# Side-chain swaps in a nanobody directed at a Roseovarius DUF6916 protein

Target, a DUF6916 domain-containing protein from Roseovarius: MKLTAALFEPHVGEDIIVHLDDGTPFPLKLENVNRATGPTAQGPDTDAADCTVFSLGLAGPPQPVIKALTYPMTLPGHDPIHLFISPHAQDDDATYYNIAVT

Binder, the starting nanobody (VHH): EVQLLESGGGLVQPGGSLRLSCAASGRSISRGSAAWFRQAPGKERELVSEIGLDGRTTYADSVKGRFTISRDNSKNTLYLQMNSLKPEDTAVYYCNALSAKGFDFTDYWGQGTLVTVSS

Predicted structure:
């Protein structure tokens, strides 16, 4: 399956399940999908519905903070995919994660 | 509002060492990525080293094995240990920290501290 921004955009507001190394399901809420555009874009698909260069913003509880790693992830209605996710920053309410797809 | 204040720069001979400090106020340095950048005269500012929220570190190829980034959460301070210094390390060094309010991420910058490596 080809990973595109359009695959994720309908799921904004829904949980993506990160499957941790010990098998624990770790829900993260997909909050935004950011398409690469303009001079900083790194691909041919910056202006299309099948954009393949994008990032995902996800929110989880303030603790625990999961380590930057590639994990199996389950998007509702889809087979598991493997994506690299990293904790980006946190505030009192949440830890914010980023997935960059290139 | 986050404020960052660098210190520890100075003149040092090639092969020498310095430790840079960046004291943070307003928000904990440990709640986001923090980094050291440098800017040599006539050159663009470049990333030297970064430490992530999970403690993962990265280094520019030119400094790997010589520089070590760390932070001390109890002192709210970011450090850069610089060993085996070379004339090409001469630059103004800047502290950078990421702060979050929801998905509104803001980079904060210090004023810089000058490092000169010269015989």
């Amino acid at each position: 399956m080809k990973l595109t921004a359009a695959l994720f955009e309908p799921h904004v507001g829904e949980d993506i399940i990160v499957h941790l190394d010990d098998g624990t399901p770790f829900p993260l809420k997909l909050e935004n999908v950011n398409r690469a555009t303009g001079p900083t874009a790194q691909g041919p698909d910056t202006d299309a519905a099948d954009c393949t260069v994008f990032s995902l913003g996800l929110a989880g509880p303030p603790q625990p903070v999961i380590k930057a790693l590639t994990y199996p992830m389950t998007l509702p209605g889809h087979d598991p995919i493997h994506l690299f996710i990293s904790p980006h920053a946190q505030d009192d309410d949440a830890t914010y994660y980023n997935i960059a797809v290139t | 509002e986050v404020q960052l204040l660098e210190s520890g720069g100075g003149l040092v001979q090639p092969g020498g060492s310095l430790r840079l400090s960046c004291a943070a106020s307003g928000r904990s340095i440990s709640r986001g990525s923090a980094a050291w950048f440098r800017q040599a005269p006539g050159k663009e500012r470049e990333l030297v080293s970064e430490i992530g929220l999970d403690g993962r570190t990265t280094y520019a190829d030119s400094v790997k094995g010589r520089f070590t980034i760390s932070r001390d959460n109890s002192k709210n301070t970011l450090y850069l240990q610089m060993n085996s210094l070379k004339p090409e390390d001469t630059a103004v060094y800047y502290c950078n920290a990421l702060s979050a309010k929801g998905f509104d991420f803001t980079d904060y910058w210090g004023q810089g501290t000058l490092v000169t490596v010269s015989s």

The site consists mainly of target strands, including Glu31, Gly57 to Ala59, Pro87 to Asp91 and Tyr96, together with a loop carrying Val65, Lys67 and Ala68. Residues are numbered sequentially along each chain, without an antibody scheme.

All three complementarity-determining regions (CDRs) of the starting binder take part. Arg31 in CDR1 meets target Gln90 and Asp92, while Leu53 and Asp54 in CDR2 span the target's loop and its Pro87 strand. In CDR3, Ala100, Phe103 and Phe105 gather around target Tyr96.

Every structure and effect on binding described here is computed by structure prediction, and none is measured. Each trial is compared with the baseline, the best design up to that point.

## Trial 1: serine 33 to threonine, leucine 53 to aspartate, phenylalanine 103 to tyrosine

With these swaps the modelled interface deteriorates severely, leaving no reliable pose. In the baseline, binder Leu53 rests against target Val65 and Pro87 to Gln90, Phe103 covers target Glu31, Gly57 to Ala59 and Tyr96, and Ser33 grazes target His88. Burying a carboxylate or an extra hydroxyl could be costly, but the effects cannot be separated.

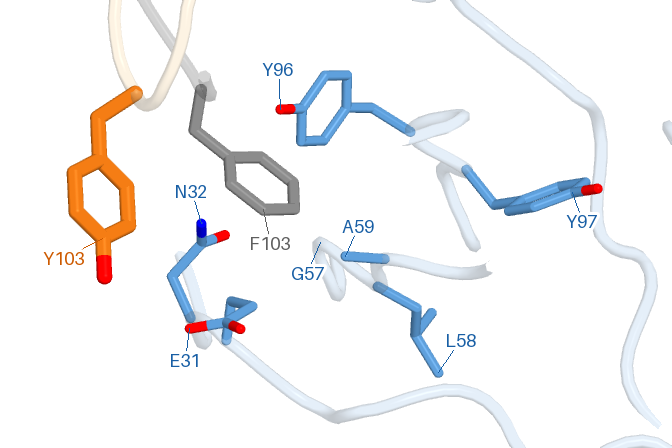
Phenylalanine 103 to tyrosine, overlaid on the baseline pose near target Glu31, Leu58 and Tyr96, with the old side chain gray, the new one orange and target residues blue. The close-ups each come from a single predicted structure, whose polar contacts are dashed; the discussion ignores those that don't recur across predictions.

## Trial 2: arginine 56 to tyrosine

Predicted affinity decreases with tyrosine at this CDR2 position. The arginine brushes target Ala68 and Phe84, whereas the tyrosine holds no lasting contact. Binder Arg31 also stops packing against target Gln90, suggesting that the rigid ring disturbs the fit beyond its own surroundings.

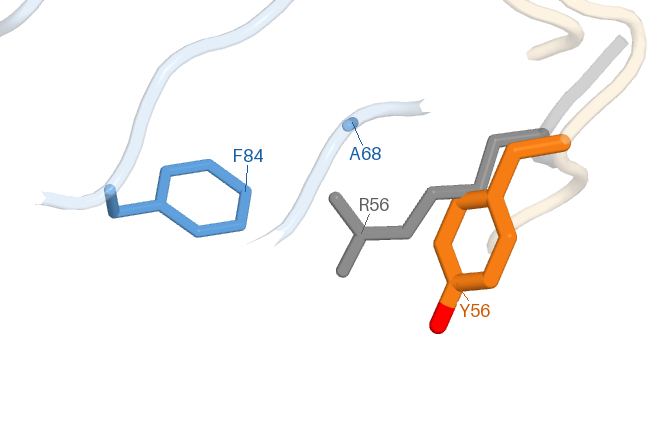
Arginine 56 to tyrosine, beside target Ala68 and Phe84.

## Trial 3: arginine 56 to leucine

Leucine at the same position is predicted to be neutral, and the baseline stands. It keeps a faint contact with target Ala68 and loses the one with Phe84. The arginine's positive charge therefore seems dispensable.

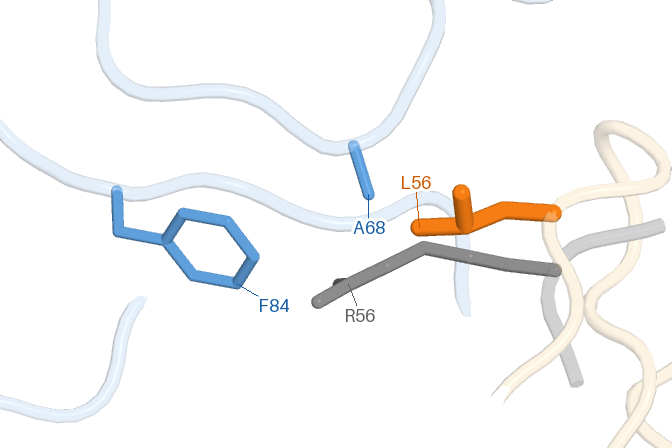
Arginine 56 to leucine, beside target Ala68 and Phe84.

## Trial 4: arginine 27 to leucine

Computed binding goes up with this CDR1 swap, and Leu27 enters the baseline. Neither side chain touches the target consistently, so the contacts do not explain the gain.

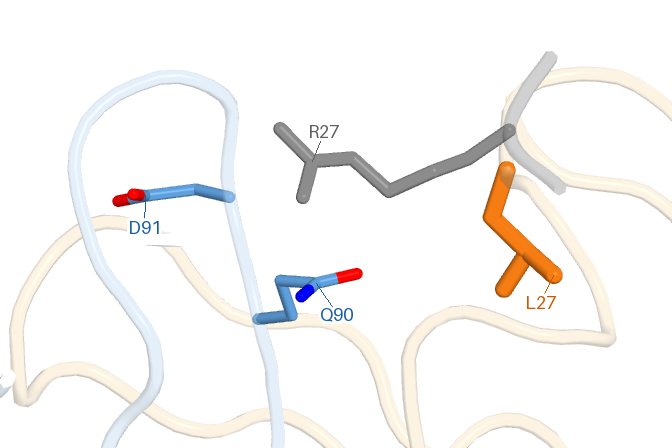
Arginine 27 to leucine, with target Gln90 and Asp91.

## Trial 5: aspartate 54 to threonine, glycine 102 to tyrosine

The pair is predicted to be strongly deleterious, and the binder cannot be placed with confidence. Its Asp54 ordinarily hydrogen bonds to the backbone of target Ala68 and lies against Lys67 and Pro87, while the backbone of its Gly102 bonds to target Asp91. Threonine may miss the first bond, or a bulky tyrosine may disrupt the second.

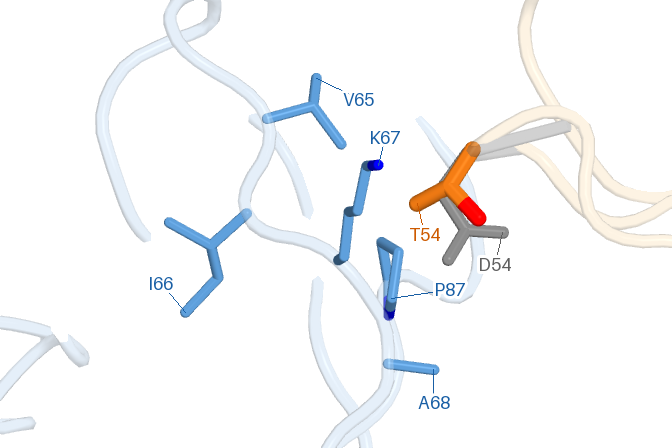
Aspartate 54 to threonine, overlaid on the baseline pose near target Lys67, Ala68 and Pro87.

## Trial 6: aspartate 54 to tyrosine, phenylalanine 103 to tyrosine

The two tyrosines are expected to reduce affinity greatly, and no dependable pose emerges. One replaces the compact hydrogen-bonding partner of target Ala68 with a large ring. The other adds a hydroxyl to the ring lying over target Gly57 to Ala59. Binder Tyr103 also features in trial 1, but neither trial isolates it.

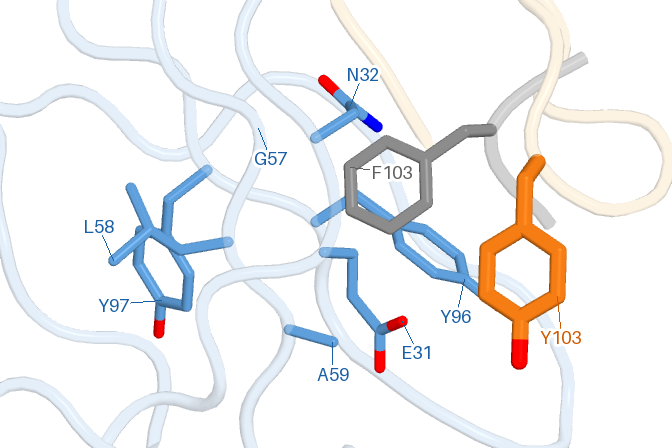
Phenylalanine 103 to tyrosine, superimposed on the baseline pose among target Glu31, Gly57, Ala59 and Tyr96.

## Trial 7: isoleucine 29 to leucine, arginine 31 to threonine, serine 33 to proline

The modelled interface improves, and all three CDR1 swaps are carried forward. Binder Thr31 keeps the main-chain hydrogen bond with target Gln90 and packs against that residue, giving up the salt bridge to Asp92. Binder Pro33 sits against target His88, which serine only grazed, and may also stiffen the loop. Position 29 has no stable contact before or after.

The gain comes despite lost packing of binder Leu53, Asp54 and Leu98 against target Val65, Lys67 and His88, respectively.

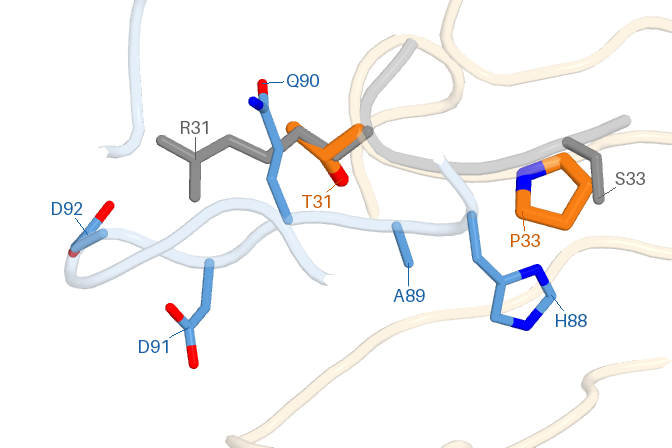
Arginine 31 to threonine and serine 33 to proline, along target His88 to Asp92.

## Trial 8: lysine 101 to arginine

Predicted affinity is essentially unchanged, so lysine stays. Both cationic side chains make only glancing contact from CDR3 with target Asp91, and arginine gains no salt bridge.

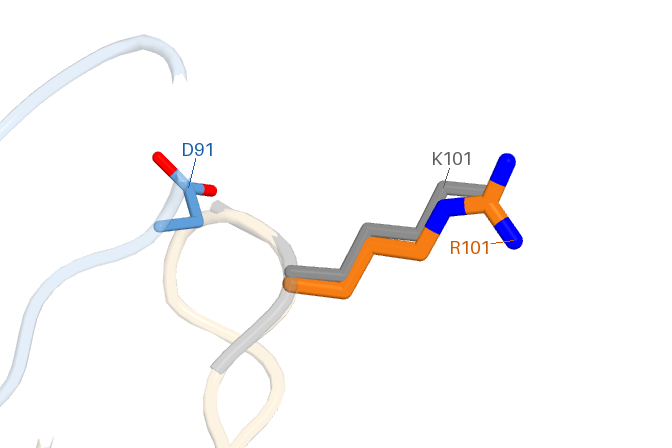
Lysine 101 to arginine, near target Asp91.

## Trial 9: threonine 31 to arginine, proline 33 to serine

Computed binding goes down when these starting residues return. The salt bridge to target Asp92 reappears, as does packing of binder Leu53 and Leu98 against target Val65 and His88, but Ser33 scarcely reaches that histidine. Because binder Leu29 remains, the comparison supports Thr31 and Pro33 as a pair. It also shows that a recovered salt bridge need not mean a better prediction.

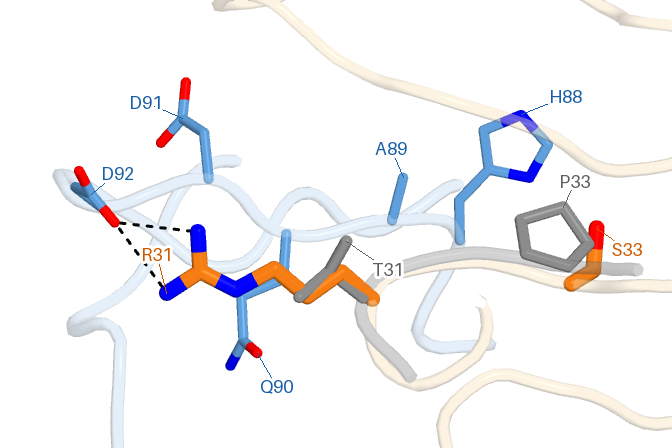
Threonine 31 to arginine and proline 33 to serine, along target His88 to Asp92.

## Trial 10: aspartate 54 to glutamine, leucine 98 to valine, glycine 102 to tryptophan

Predicted affinity decreases sharply, and the pose becomes uncertain. Binder Leu98 only skims target His88 and Ala89, so the likelier causes are at the hydrogen-bonding positions. Glutamine changes the length and charge of the partner of target Ala68, and tryptophan may crowd the loop beside target Asp91.

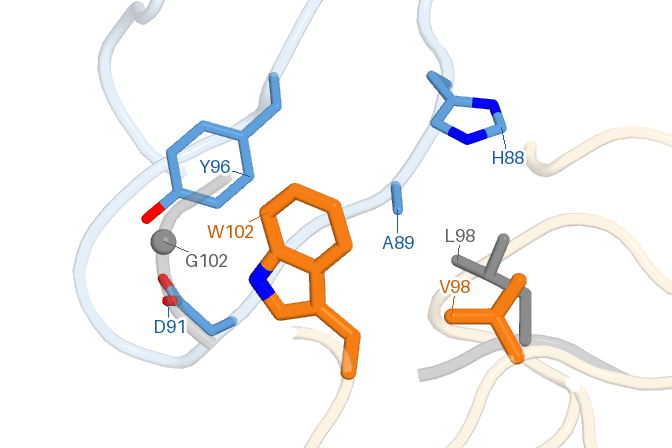
Glycine 102 to tryptophan and leucine 98 to valine, overlaid on the baseline pose near target His88, Asp91 and Tyr96.

## Trial 11: leucine 53 to glutamine, alanine 100 to tyrosine, glycine 102 to alanine

This combination is predicted to be highly deleterious and yields no credible pose. Glutamine puts a polar amide where leucine covers target Pro87 to Gln90. The other swaps enlarge small CDR3 residues next to target Tyr96 and Asp91. Lost hydrophobic packing and crowding are both plausible causes.

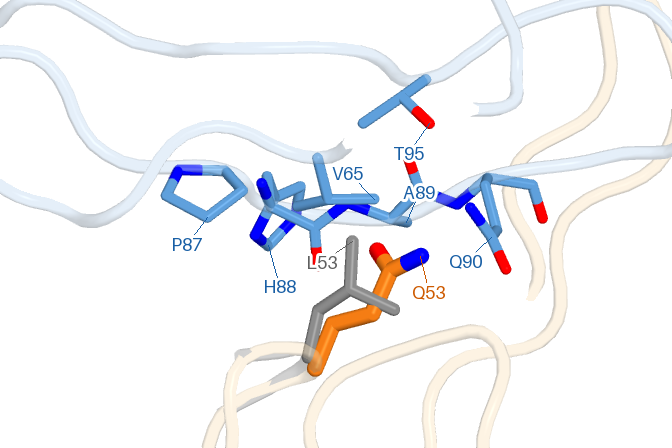
Leucine 53 to glutamine, superimposed on the baseline pose near target Val65 and Pro87 to Gln90.

## Trial 12: proline 33 to lysine, alanine 100 to phenylalanine, lysine 101 to alanine

Computed binding goes down steeply, with no well-defined placement of the binder. A flexible, charged lysine replaces the ring against target His88, and phenylalanine may not fit where a methyl group meets target Tyr96. Binder Lys101 has little contact with target Asp91, although losing its charge could also contribute.

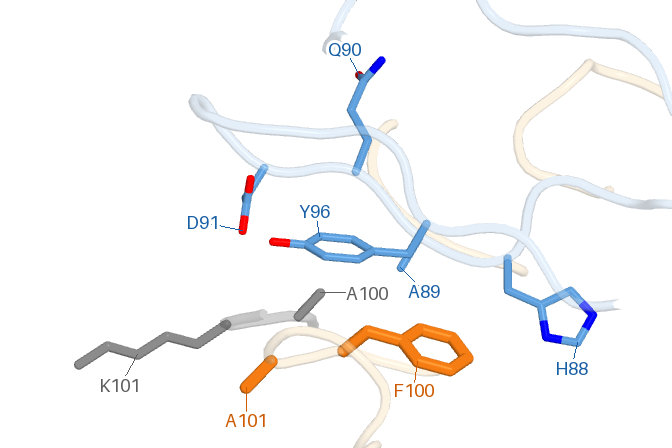
Alanine 100 to phenylalanine and lysine 101 to alanine, with target His88, Asp91 and Tyr96.

## Trial 13: lysine 101 to tyrosine, phenylalanine 103 to leucine

The modelled interface deteriorates markedly, and its geometry is no longer reliable. Leucine is hydrophobic but lacks the flat face that phenylalanine presents to target Gly57 to Ala59 and Tyr96. Shape may therefore matter here, though the new tyrosine near target Asp91 could also be responsible.

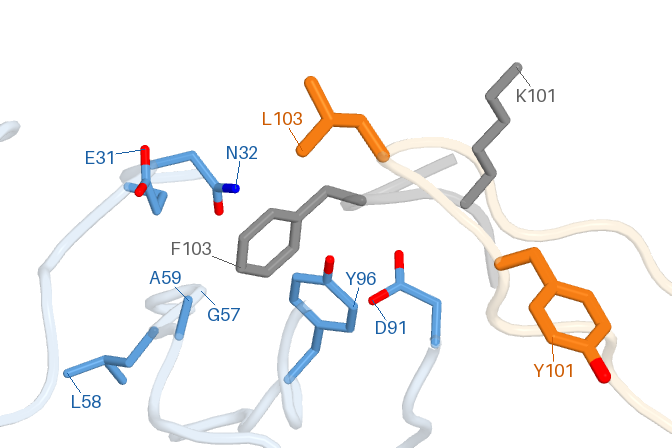
Phenylalanine 103 to leucine and lysine 101 to tyrosine, overlaid on the baseline pose near target Leu58, Asp91 and Tyr96.

## Trial 14: threonine 31 to leucine, leucine 53 to serine, arginine 56 to tyrosine

Together these swaps are expected to reduce affinity substantially, and no trustworthy pose remains. Serine is probably too small and polar to replace leucine over target Pro87 to Gln90. Binder Arg56, which now lies against target Ala68, takes a residue already unfavorable in trial 2. Binder Leu31 could in principle keep the backbone bond to target Gln90, but its effect is unresolved.

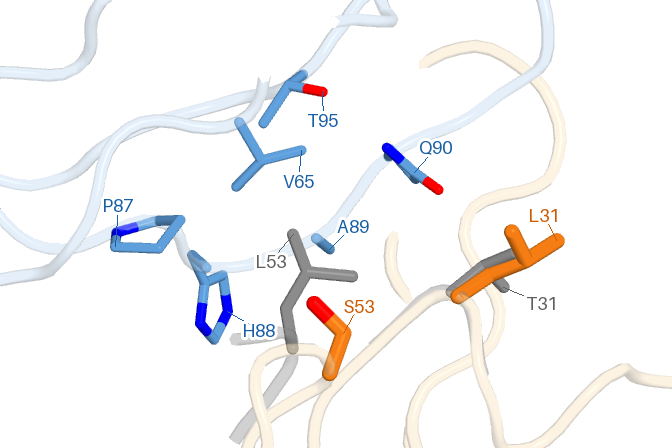
Leucine 53 to serine and threonine 31 to leucine, overlaid on the baseline pose along target Pro87 to Gln90.

## Trial 15: threonine 31 to arginine, proline 33 to serine, aspartate 104 to asparagine

Predicted affinity decreases. As in trial 9, binder Arg31 regains its salt bridge to target Asp92 while position 33 loosens its hold on target His88. Neither residue at binder position 104 makes a persistent contact, and removing that charge does not rescue the reversion.

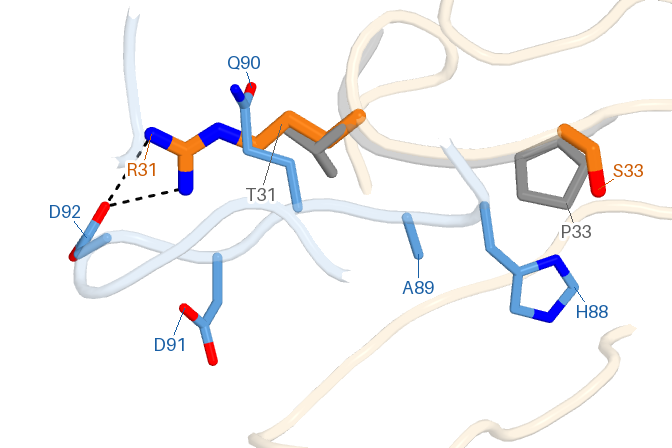
Threonine 31 to arginine and proline 33 to serine, with target His88, Gln90 and Asp92.

## Trial 16: arginine 56 to histidine

Histidine is predicted to be neutral and is not adopted. The arginine's packing against target Ala68 disappears without evident cost, which suggests that this contact contributes little.

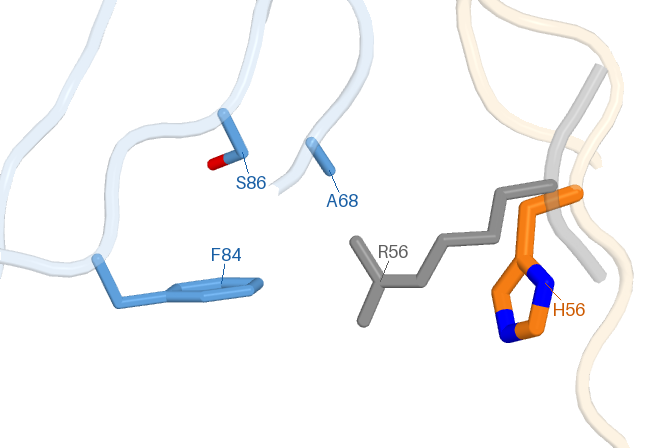
Arginine 56 to histidine, near target Ala68, Phe84 and Ser86.

## Trial 17: glycine 102 to leucine

Computed binding goes down drastically, and this swap alone leaves the pose unresolved. Glycine bonds to target Asp91 through its backbone, so a side chain may obstruct the approach or disfavor the necessary loop conformation. Replacing this glycine could likewise account for trials 5, 10 and 11, so those trials say little about their other swaps.

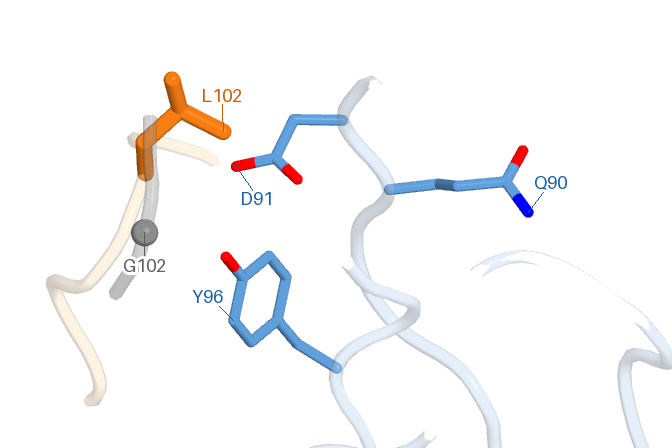
Glycine 102 to leucine, with target Gln90, Asp91 and Tyr96.

## Trial 18: arginine 56 to tyrosine

On the present baseline, tyrosine is predicted to be severely deleterious, more so than in trial 2, and gives no convincing pose. Losing contact with target Ala68 is an insufficient explanation, since histidine loses it too. With leucine also tolerated earlier, the larger aromatic side chain itself is the likelier difficulty.

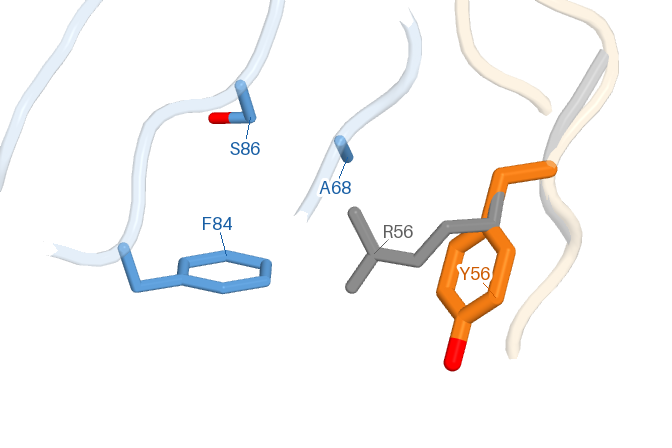
Arginine 56 to tyrosine, superimposed on the baseline pose near target Ala68, Phe84 and Ser86.

## Trial 19: alanine 34 to threonine, glycine 52 to alanine

The pair is expected to enhance affinity and joins the baseline. Neither position contacts the target steadily before or after, so the contacts offer no explanation. The swaps adjoin binder Pro33 and Leu53 and might help support those residues, but their separate contributions are unknown.

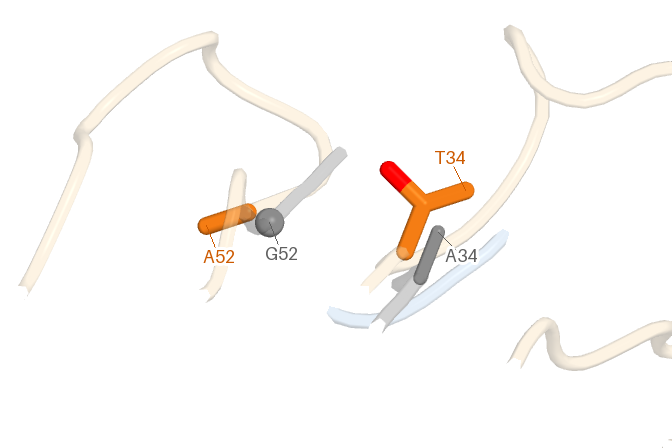
Alanine 34 to threonine and glycine 52 to alanine, with no target residue near enough to draw.

## The resulting design and what the predictions favor

Best design overall: EVQLLESGGGLVQPGGSLRLSCAASGLSLSTGPTAWFRQAPGKERELVSEIALDGRTTYADSVKGRFTISRDNSKNTLYLQMNSLKPEDTAVYYCNALSAKGFDFTDYWGQGTLVTVSS

This nanobody carries Leu27, Leu29, Thr31, Pro33, Thr34 and Ala52 from trials 4, 7 and 19. Its interface is modelled with confidence, and its predicted binding is far better than that of the starting design.

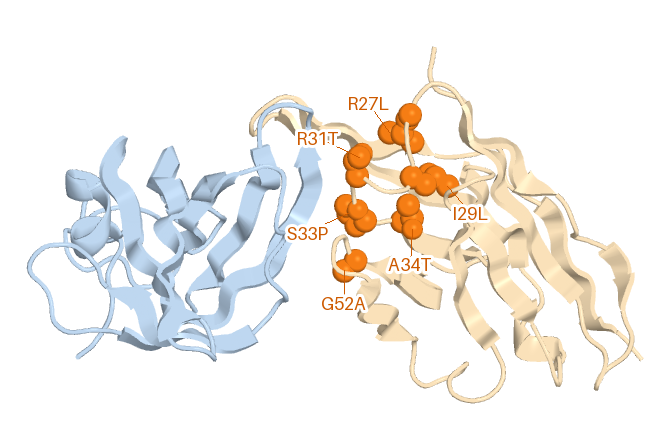
The whole final complex, with the target pale blue, the binder pale orange and side chains that differ from the start as orange spheres.

The predictions favor preserving the binder's central contacts. These are a hydrophobic Leu53 over target Pro87 to Gln90, Asp54 bonded to the backbone of target Ala68, and Gly102 bonded to target Asp91. Around target Tyr96, the best design retains a small Ala100 and the aromatic Phe103 and Phe105. Among these binder residues, only Gly102 is tested alone, Phe105 is never varied, and the evidence for the rest comes from combined swaps.

The predicted gains arise around this core, from binder Thr31 and Pro33 together against target Gln90 and His88, and from positions without steady contact. Binder position 56 tolerates leucine or histidine, and position 101 tolerates arginine. The predictions argue most directly against a bulky side chain at 102, tyrosine at 56 and the joint return of Arg31 and Ser33. More tentatively, they disfavor polar residues at 53, large rings at 100 and replacement of Asp54 or Phe103.